Side-chain replacements in a nanobody against an Aneurinibacillus protein

The target was the colicin D immunity protein domain-containing protein from Aneurinibacillus.

Target sequence, possibly a single domain: MNEEMKKLIQKYLNNEIDIESFSYDFPSLVYDWKHDDVPEEIVDAVGDISEACCNYEPNDDIRAEDEMYLNEKQVRKITEEKYNLILNLGKK

Starting nanobody, numbered sequentially rather than by an antibody scheme: EVQLVESGGGLVQAGGSLRLSCAASGSIFIIYRMGWYRQAPGKQRVVVASISIFGGTYYSNSVKGRFTISRDNAKNTVYLQMNSLKPEDTAVYYCWLKDAYFRHYWGQGTQVTVSS

Backbone model:
């Protein structure tokens, strides 16, 4: 993933930006991302974070209607797990 | 303001197929997910299938393997290919979308009736 994506993830995980900002901005970065030369495992992990952002639903009643929807804690957990996976893949 | 225009419902025999279409028009916003819900008589409306702007799909267990959702982002249009239809699939099918600002929009619904 590029530096802009990495910085945005770091800001979110460090509570410098909230879920509403992150869930808007991160998918926007991924949508235009050129990854032809990026390992598939990294592309998949970045995609999982962007998919979690798209599934975020702040309204509890609406979220209860479909198990696809995620709350903020679930988005944060997925983001942490996938970001750590990306970092570990870079280390080998 | 967003308008959803649905088409493709109707009456079909069990084992048959239908293809639903739904086009979104109006104010331009990023549509994060589009999909279909259905409501059978006397029951609550439930999700059938949805697809994200990145192509990530969700299917309810009752339709998995029989229904295929697809999306044309340039046309803001979602499609539901319904194969191997069962009488239990009889319902009003509602097109639905969710945008990047957590707003939800619904179509008027289209009747799908599957006779045995």
């Amino acid at each position: 993933m590029n530096e802009e994506m990495k910085k945005l993830i770091q800001k979110y995980l460090n509570n410098e930006i909230d879920i509403e900002s992150f869930s808007y901005d991160f998918p926007s970065l991924v949508y235009d991302w050129k990854h032809d030369d990026v390992p598939e495992e990294i592309v998949d992990a970045v995609g999982d974070i962007s998919e979690a952002c798209c599934n975020y639903e702040p309204n509890d009643d609406i979220r209860a209607e479909d198990e696809m929807y995620l709350n903020e804690k679930q988005v944060r957990k997925i983001t942490e797990e996938k970001y750590n996976l990306i970092l570990n893949l870079g280390k080998k | 303001e967003v308008q959803l225009v649905e088409s493709g419902g109707g009456l079909v025999q069990a084992g048959g197929s239908l293809r639903l279409s739904c086009a979104a028009s109006g104010s331009i916003f990023i549509i994060y997910r589009m999909g279909w819900y259905r409501q059978a008589p006397g029951k609550q409306r439930v999700v059938v299938a949805s697809i994200s702007i990145f192509g990530g799909t969700y299917y309810s267990n009752s339709v998995k393997g029989r229904f295929t959702i697809s999306r044309d982002n340039a046309k803001n249009t979602v499609y539901l290919q319904m194969n191997s239809l069962k009488p239990e699939d009889t319902a009003v099918y509602y097109c639905w979308l969710k945008d990047a600002y957590f707003r939800h929009y619904w179509g008027q619904g289209t009747q799908v009736t599957v006779s045995s």

All structures were predicted, and all binding outcomes were computed from them rather than measured.

1. Y101R+F102Y was predicted to strengthen binding and became the template, the design on which further replacements were made. In CDR3, R101 lay against target Y24 as the tyrosine had. Y102 kept a ring against target Y56 and P58, lost contact with E20 and gained a hydrogen bond to S23. The added hydroxyl may have helped, but neither replacement was tested alone.

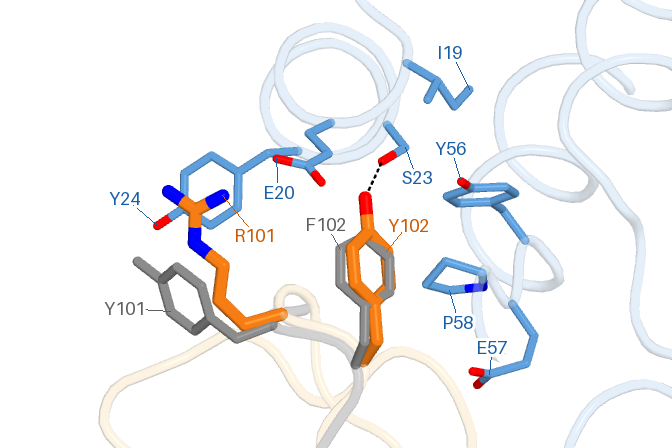
Y101R+F102Y near target S23, Y24 and Y56, with old side chains gray, new ones orange and target residues blue. Only one of the repeated predictions is pictured each time, with dashes for its possible hydrogen bonds; the discussion ignores those that don't recur across predictions.

2. I30Q+A100I was a far poorer predicted binder. In the template, I30 of CDR1 only grazed target S28, while A100 of CDR3 rested on target Y24. The variant could not be placed reliably, so crowding by the branched isoleucine at 100 remained only a possibility.

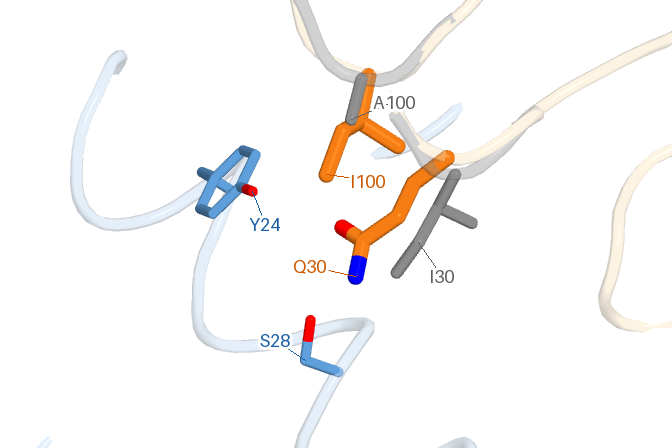
I30Q+A100I overlaid on the template pose, beside target Y24 and S28.

3. With S52Q+Y102P, predicted affinity fell sharply. Binder S52 in CDR2 had hydrogen-bonded to target E51, and binder Y102 to target S23. No dependable complex emerged, but proline removed the aromatic ring and restricted the backbone, and glutamine may have been too long to reproduce the serine's bond.

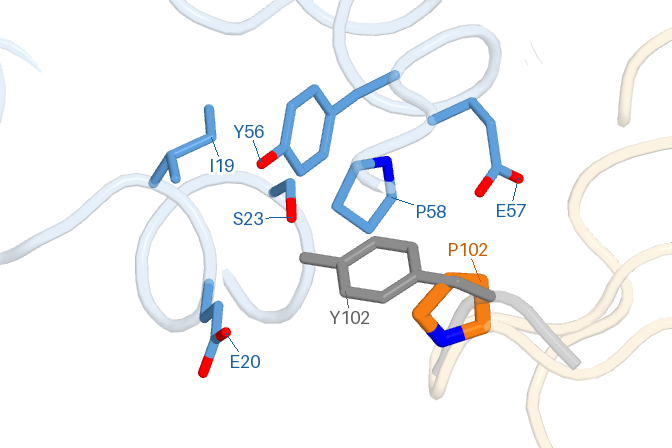
Y102P superimposed on the template pose, near target S23, Y56 and P58.

4. F54R+A100R was predicted to weaken binding greatly. F54 of CDR2 had occupied a largely nonpolar patch formed by target P27, V30, Y31, S50 and C54. R54 gave this up for target G47, hydrogen-bonding to its backbone. R100 gained a salt bridge to target D25 and hydrogen bonds to S28 and the Y24 backbone, but these apparently could not repay the lost hydrophobic burial.

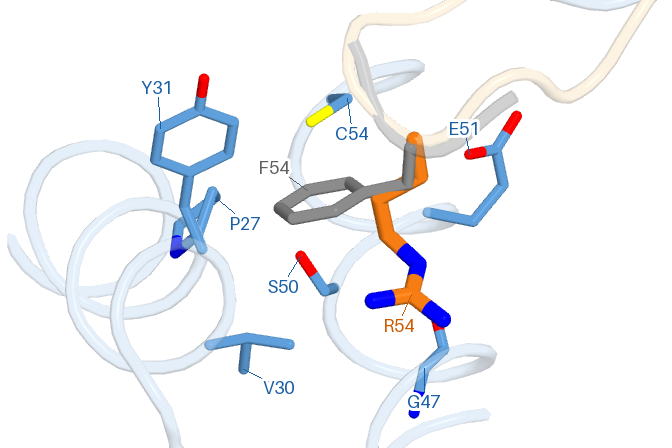
F54R among target P27, V30, Y31 and G47.

5. Y32I+K98Y was predicted to be very harmful, and its binding mode was uncertain. Binder Y32 had hydrogen-bonded to the backbone of target S23 and Y24, and binder K98 to that of target C54 and Y56. Such bonds demand precise reach: isoleucine had no side-chain donor, and a rigid tyrosine was unlikely to mimic lysine.

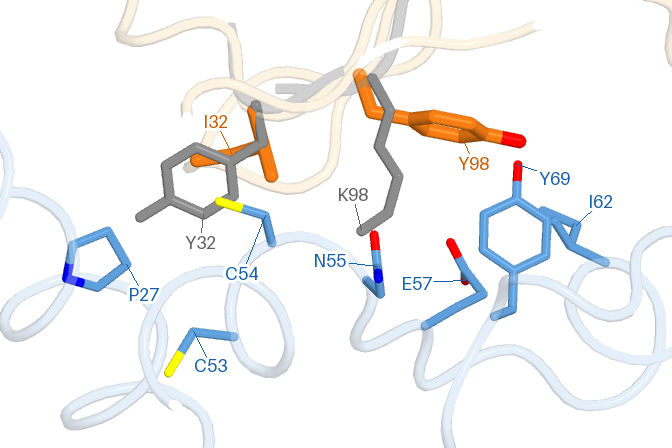
Y32I+K98Y laid over the template pose, with target P27, C54 and Y69.

6. S50I+Y102L lowered predicted affinity steeply. The binder's small S50 had touched target M68, and its Y102 had combined ring packing with a bond to target S23. Leucine could not make that bond, and isoleucine added bulk, but without a trustworthy model the cause stayed open.

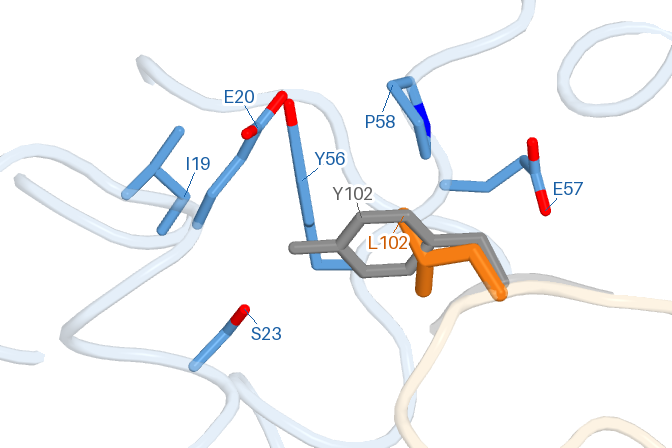
Y102L overlaid on the template pose, near target S23, Y56 and P58.

7. F54D+R101E made a much poorer predicted binder, with no convincing docked arrangement. Binder F54 had covered the nonpolar patch, and R101 had leaned on target Y24. Burying aspartate is costly, and the shift toward negative charge probably suited this acidic target surface badly.

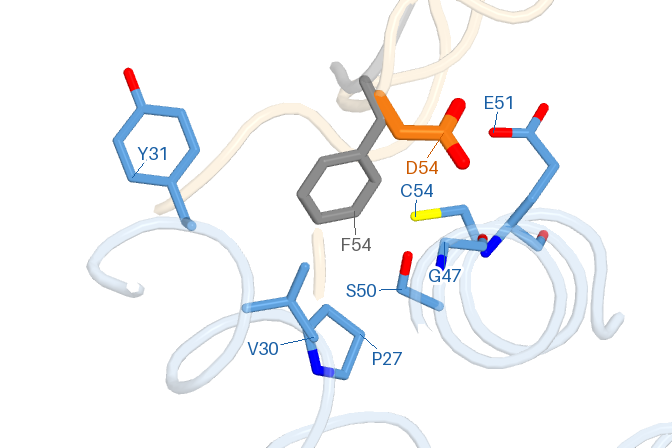
F54D placed on the template pose, among target P27, V30, Y31 and E51.

8. R33M was predicted to be helpful and became the new template. In CDR1, arginine had formed a salt bridge with target E51 and a hydrogen bond to N55. Methionine instead nestled against target C54, N55 and M68. Elsewhere, framework Y37 and V47 gained contact with target D66 and M68 respectively, and the binder's G56 backbone bonded to target E51. Flexible nonpolar packing seemed worth more here than the salt bridge.

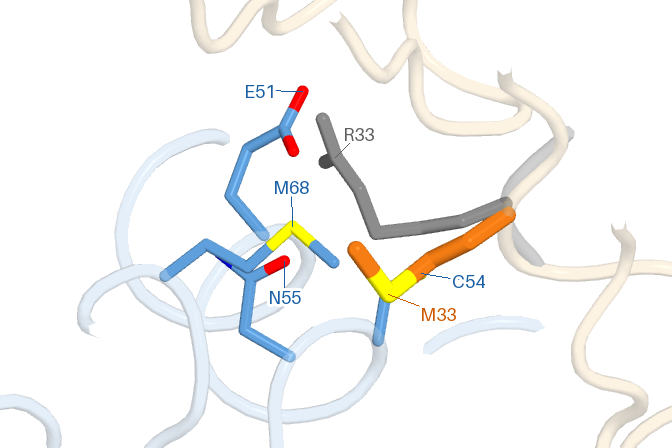
R33M beside target E51, C54, N55 and M68.

9. S52E+R101Y was predicted to weaken binding severely. Where serine had hydrogen-bonded to target E51, E52 set a negative charge beside it, and the bond from the binder's G56 backbone disappeared too. Y101 still touched target Y24, making charge repulsion the likelier explanation.

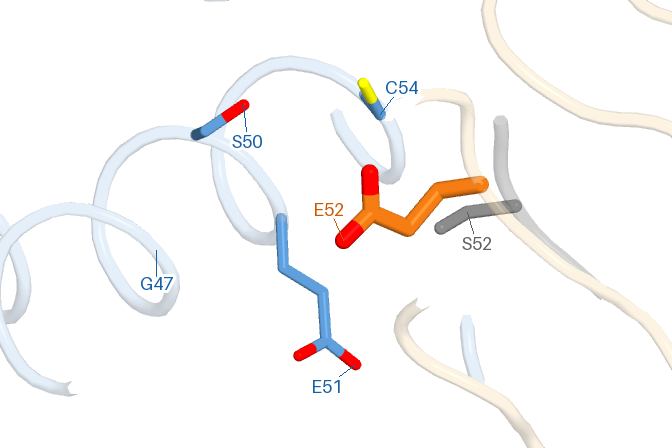
S52E next to target E51 and C54.

10. R103N was predicted to be harmless, but brought no clear gain and was not kept. Neither side chain at this CDR3 position made lasting contact with the target, which fitted the result.

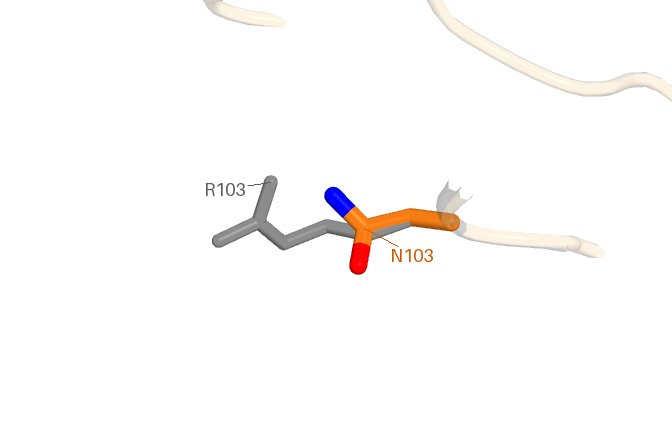
R103N, with no target residue near enough to draw.

11. F29Y left predicted affinity about level, and the template stayed as it was. Either ring at this CDR1 position merely brushed target Y24, and the hydroxyl found no bonding partner on the target.

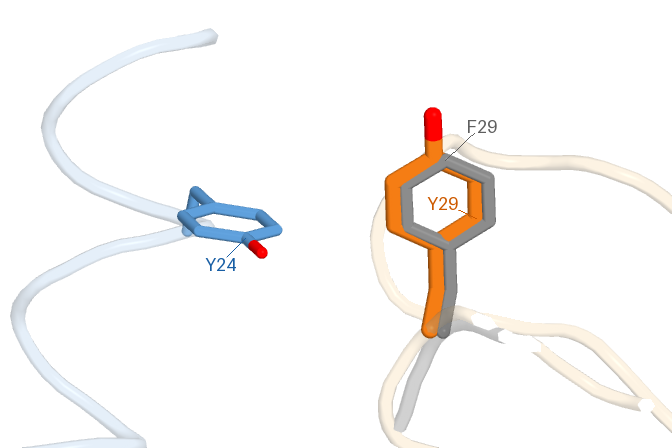
F29Y beside target Y24.

12. Predicted affinity fell heavily with K98R. Arginine retained the bonds to the backbone of target C54 and Y56 and even added a salt bridge to E57. However, it no longer lay against target Y69, while binder M33 lost target C54 and binder S50 lost target M68. The larger charged group seemed to disturb the surrounding fit, so conserving charge was not enough.

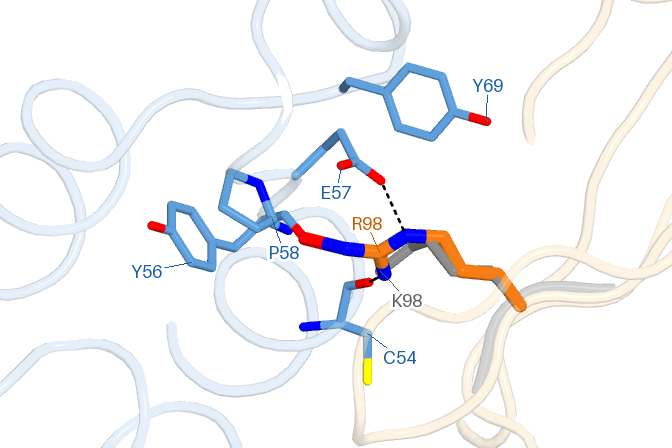
K98R with target C54, Y56, E57 and Y69.

13. F54D+K98R was predicted to be strongly harmful and yielded no reliable complex. Arginine at 98 had already been unfavorable alone, and exchanging the ring at 54 for a carboxylate presumably sacrificed the packing around target P27, V30 and Y31 as well.

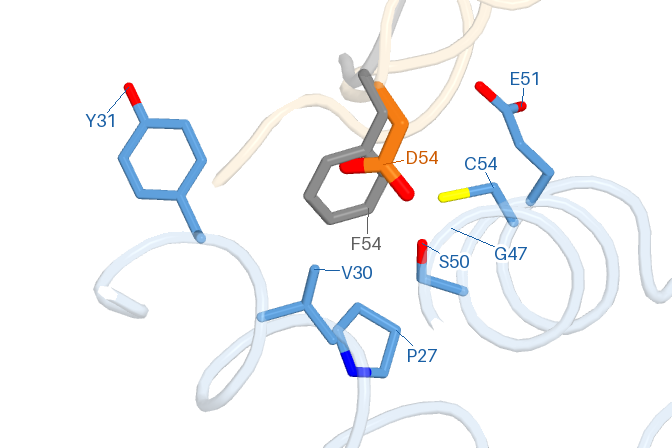
F54D superimposed on the template pose, facing target P27, V30 and Y31.

14. F54I was a far poorer predicted binder. Isoleucine still reached target V30 and Y31, but exchanged P27, S50 and C54 for G47 and E51. The binder also lost its G56 bond to target E51 and its S50 contact with target M68, and new contacts by binder Y32, S52 and N73 did not compensate. The patch appeared to need a broad, flat ring as well as hydrophobicity.

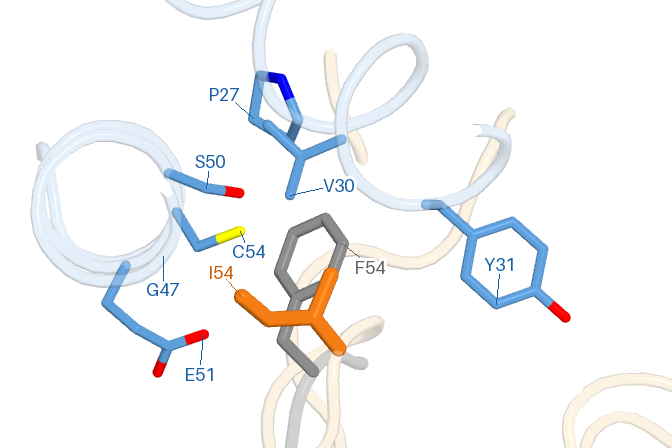
F54I among target P27, V30, Y31, G47 and E51.

15. M33R+R101Y, which restored starting residues, was predicted to weaken binding. R33 regained its salt bridge to target E51, but framework Y37 and V47 lost their respective contacts with target D66 and M68, echoing trial 8 in reverse. Y101 stayed against target Y24. The decline was milder than in trial 9, which shared R101Y, further implicating S52E there.

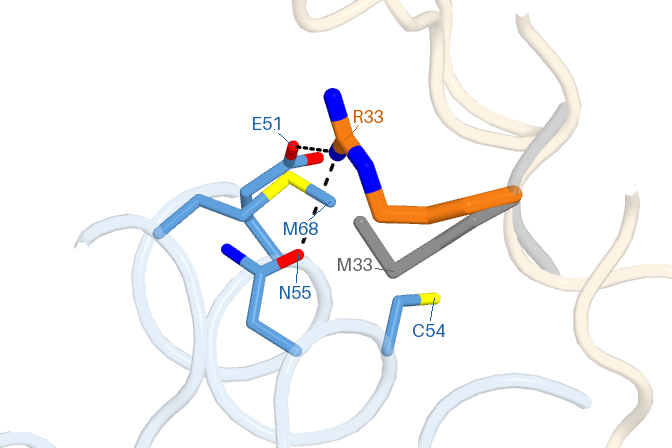
M33R near target E51, N55 and M68.

16. F54N+Y102F caused a large fall in predicted affinity and left the pose unresolved. F102 lacked the hydroxyl for bonding to target S23, but the starting design had docked without it. Suspicion therefore fell more on the small, polar N54, an unlikely substitute for a ring in the nonpolar patch.

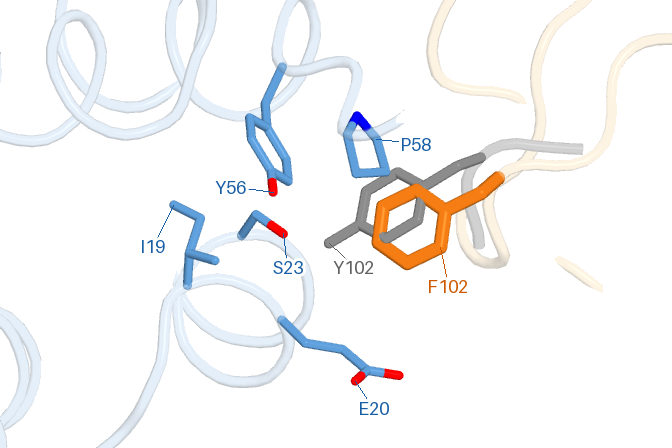
Y102F laid over the template pose, beside target E20, S23, Y56 and P58.

17. Y32R+A100N was predicted to be highly harmful. R32 still met target P27 and C54 and bonded to the Y24 backbone, but no longer to S23, while N100 stayed on target Y24. Despite gains elsewhere, including a salt bridge from binder K98 to target E57, binder M33, I53 and K98 lost their hold on target M68, Y31 and Y69 respectively. This suggested a shifted interface, attributable to neither replacement alone.

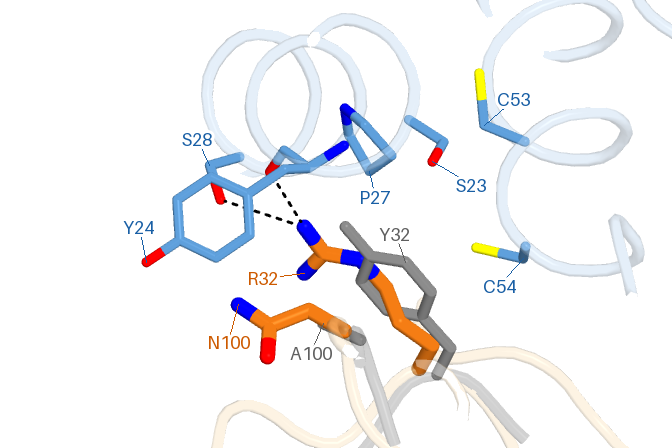
Y32R+A100N with target S23, Y24, P27 and C54.

18. Y32G+H104V was predicted to weaken binding drastically, and no credible placement was found. Glycine removed the side chain that had rested on target P27 and C54 and bonded to the nearby backbone. Valine could not reproduce the hydrogen bond from binder H104 to target E57, and might have fitted less well against I62 and Y69. Either loss could have mattered.

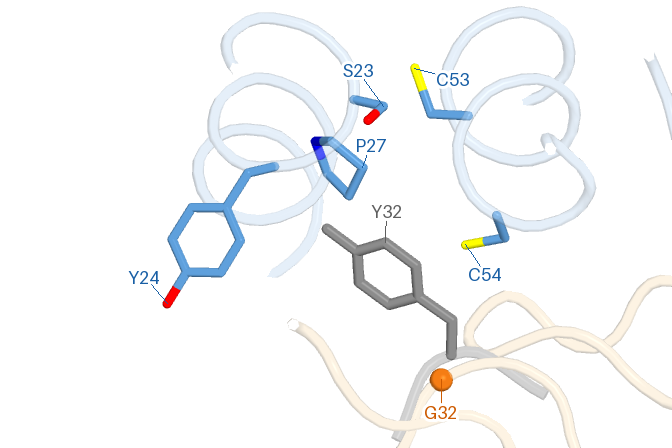
Y32G overlaid on the template pose, near target S23, Y24, P27 and C54.

19. With I30M+R103N, predicted affinity rose, and both replacements were kept. Whereas I30 had only skimmed target S28, the longer, unbranched methionine settled against target S28 and Y31. N103 made no persistent contact and had been neutral alone on this template, so M30 probably supplied the gain.

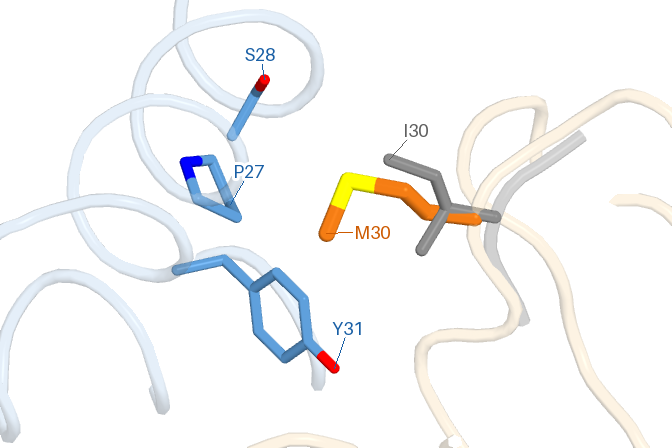
I30M beside target P27, S28 and Y31.

The best design carried I30M+R33M+Y101R+F102Y+R103N. It was a far better predicted binder than the starting nanobody, and its interface was modelled with confidence.

Final sequence: EVQLVESGGGLVQAGGSLRLSCAASGSIFMIYMMGWYRQAPGKQRVVVASISIFGGTYYSNSVKGRFTISRDNAKNTVYLQMNSLKPEDTAVYYCWLKDARYNHYWGQGTQVTVSS

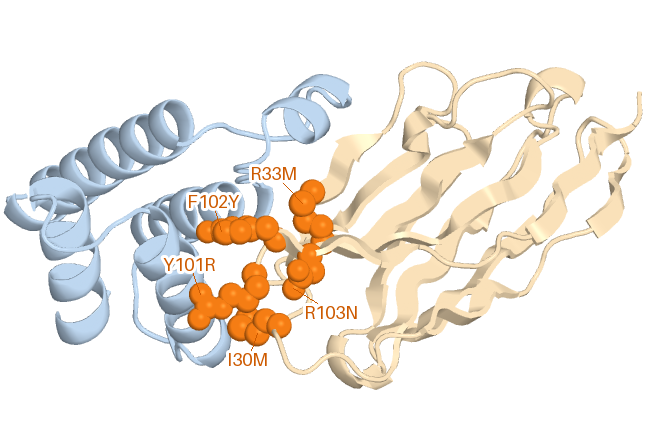
The final complex, with the target pale blue, the binder pale orange and side chains that differ from the start as orange spheres.

The predictions favored a binder anchored by F54 in the target's nonpolar patch around P27, V30 and Y31, and by K98 bonding to the backbone of target C54 and Y56 while lying against Y69. Even conservative single replacements at these binder positions were costly. Evidence from paired replacements, and thus less certain, supported tyrosines at 32 and 102 for combined ring packing and hydrogen bonding, a small donor at 52 facing target E51, alanine at 100 and histidine at 104.

Around these anchors, the predictions favored flexible, nonpolar methionines at binder position 33, against target C54, N55 and M68, and probably at 30, against target S28 and Y31. Binder R101 formed a salt bridge with target E20 in the final model, although its own contribution was never isolated, and positions 29 and 103 tolerated the replacements tried. The changes to avoid were removing the central aromatic rings, placing acidic groups beside target E51 or in the nonpolar patch, and gaining a salt bridge at the expense of close packing.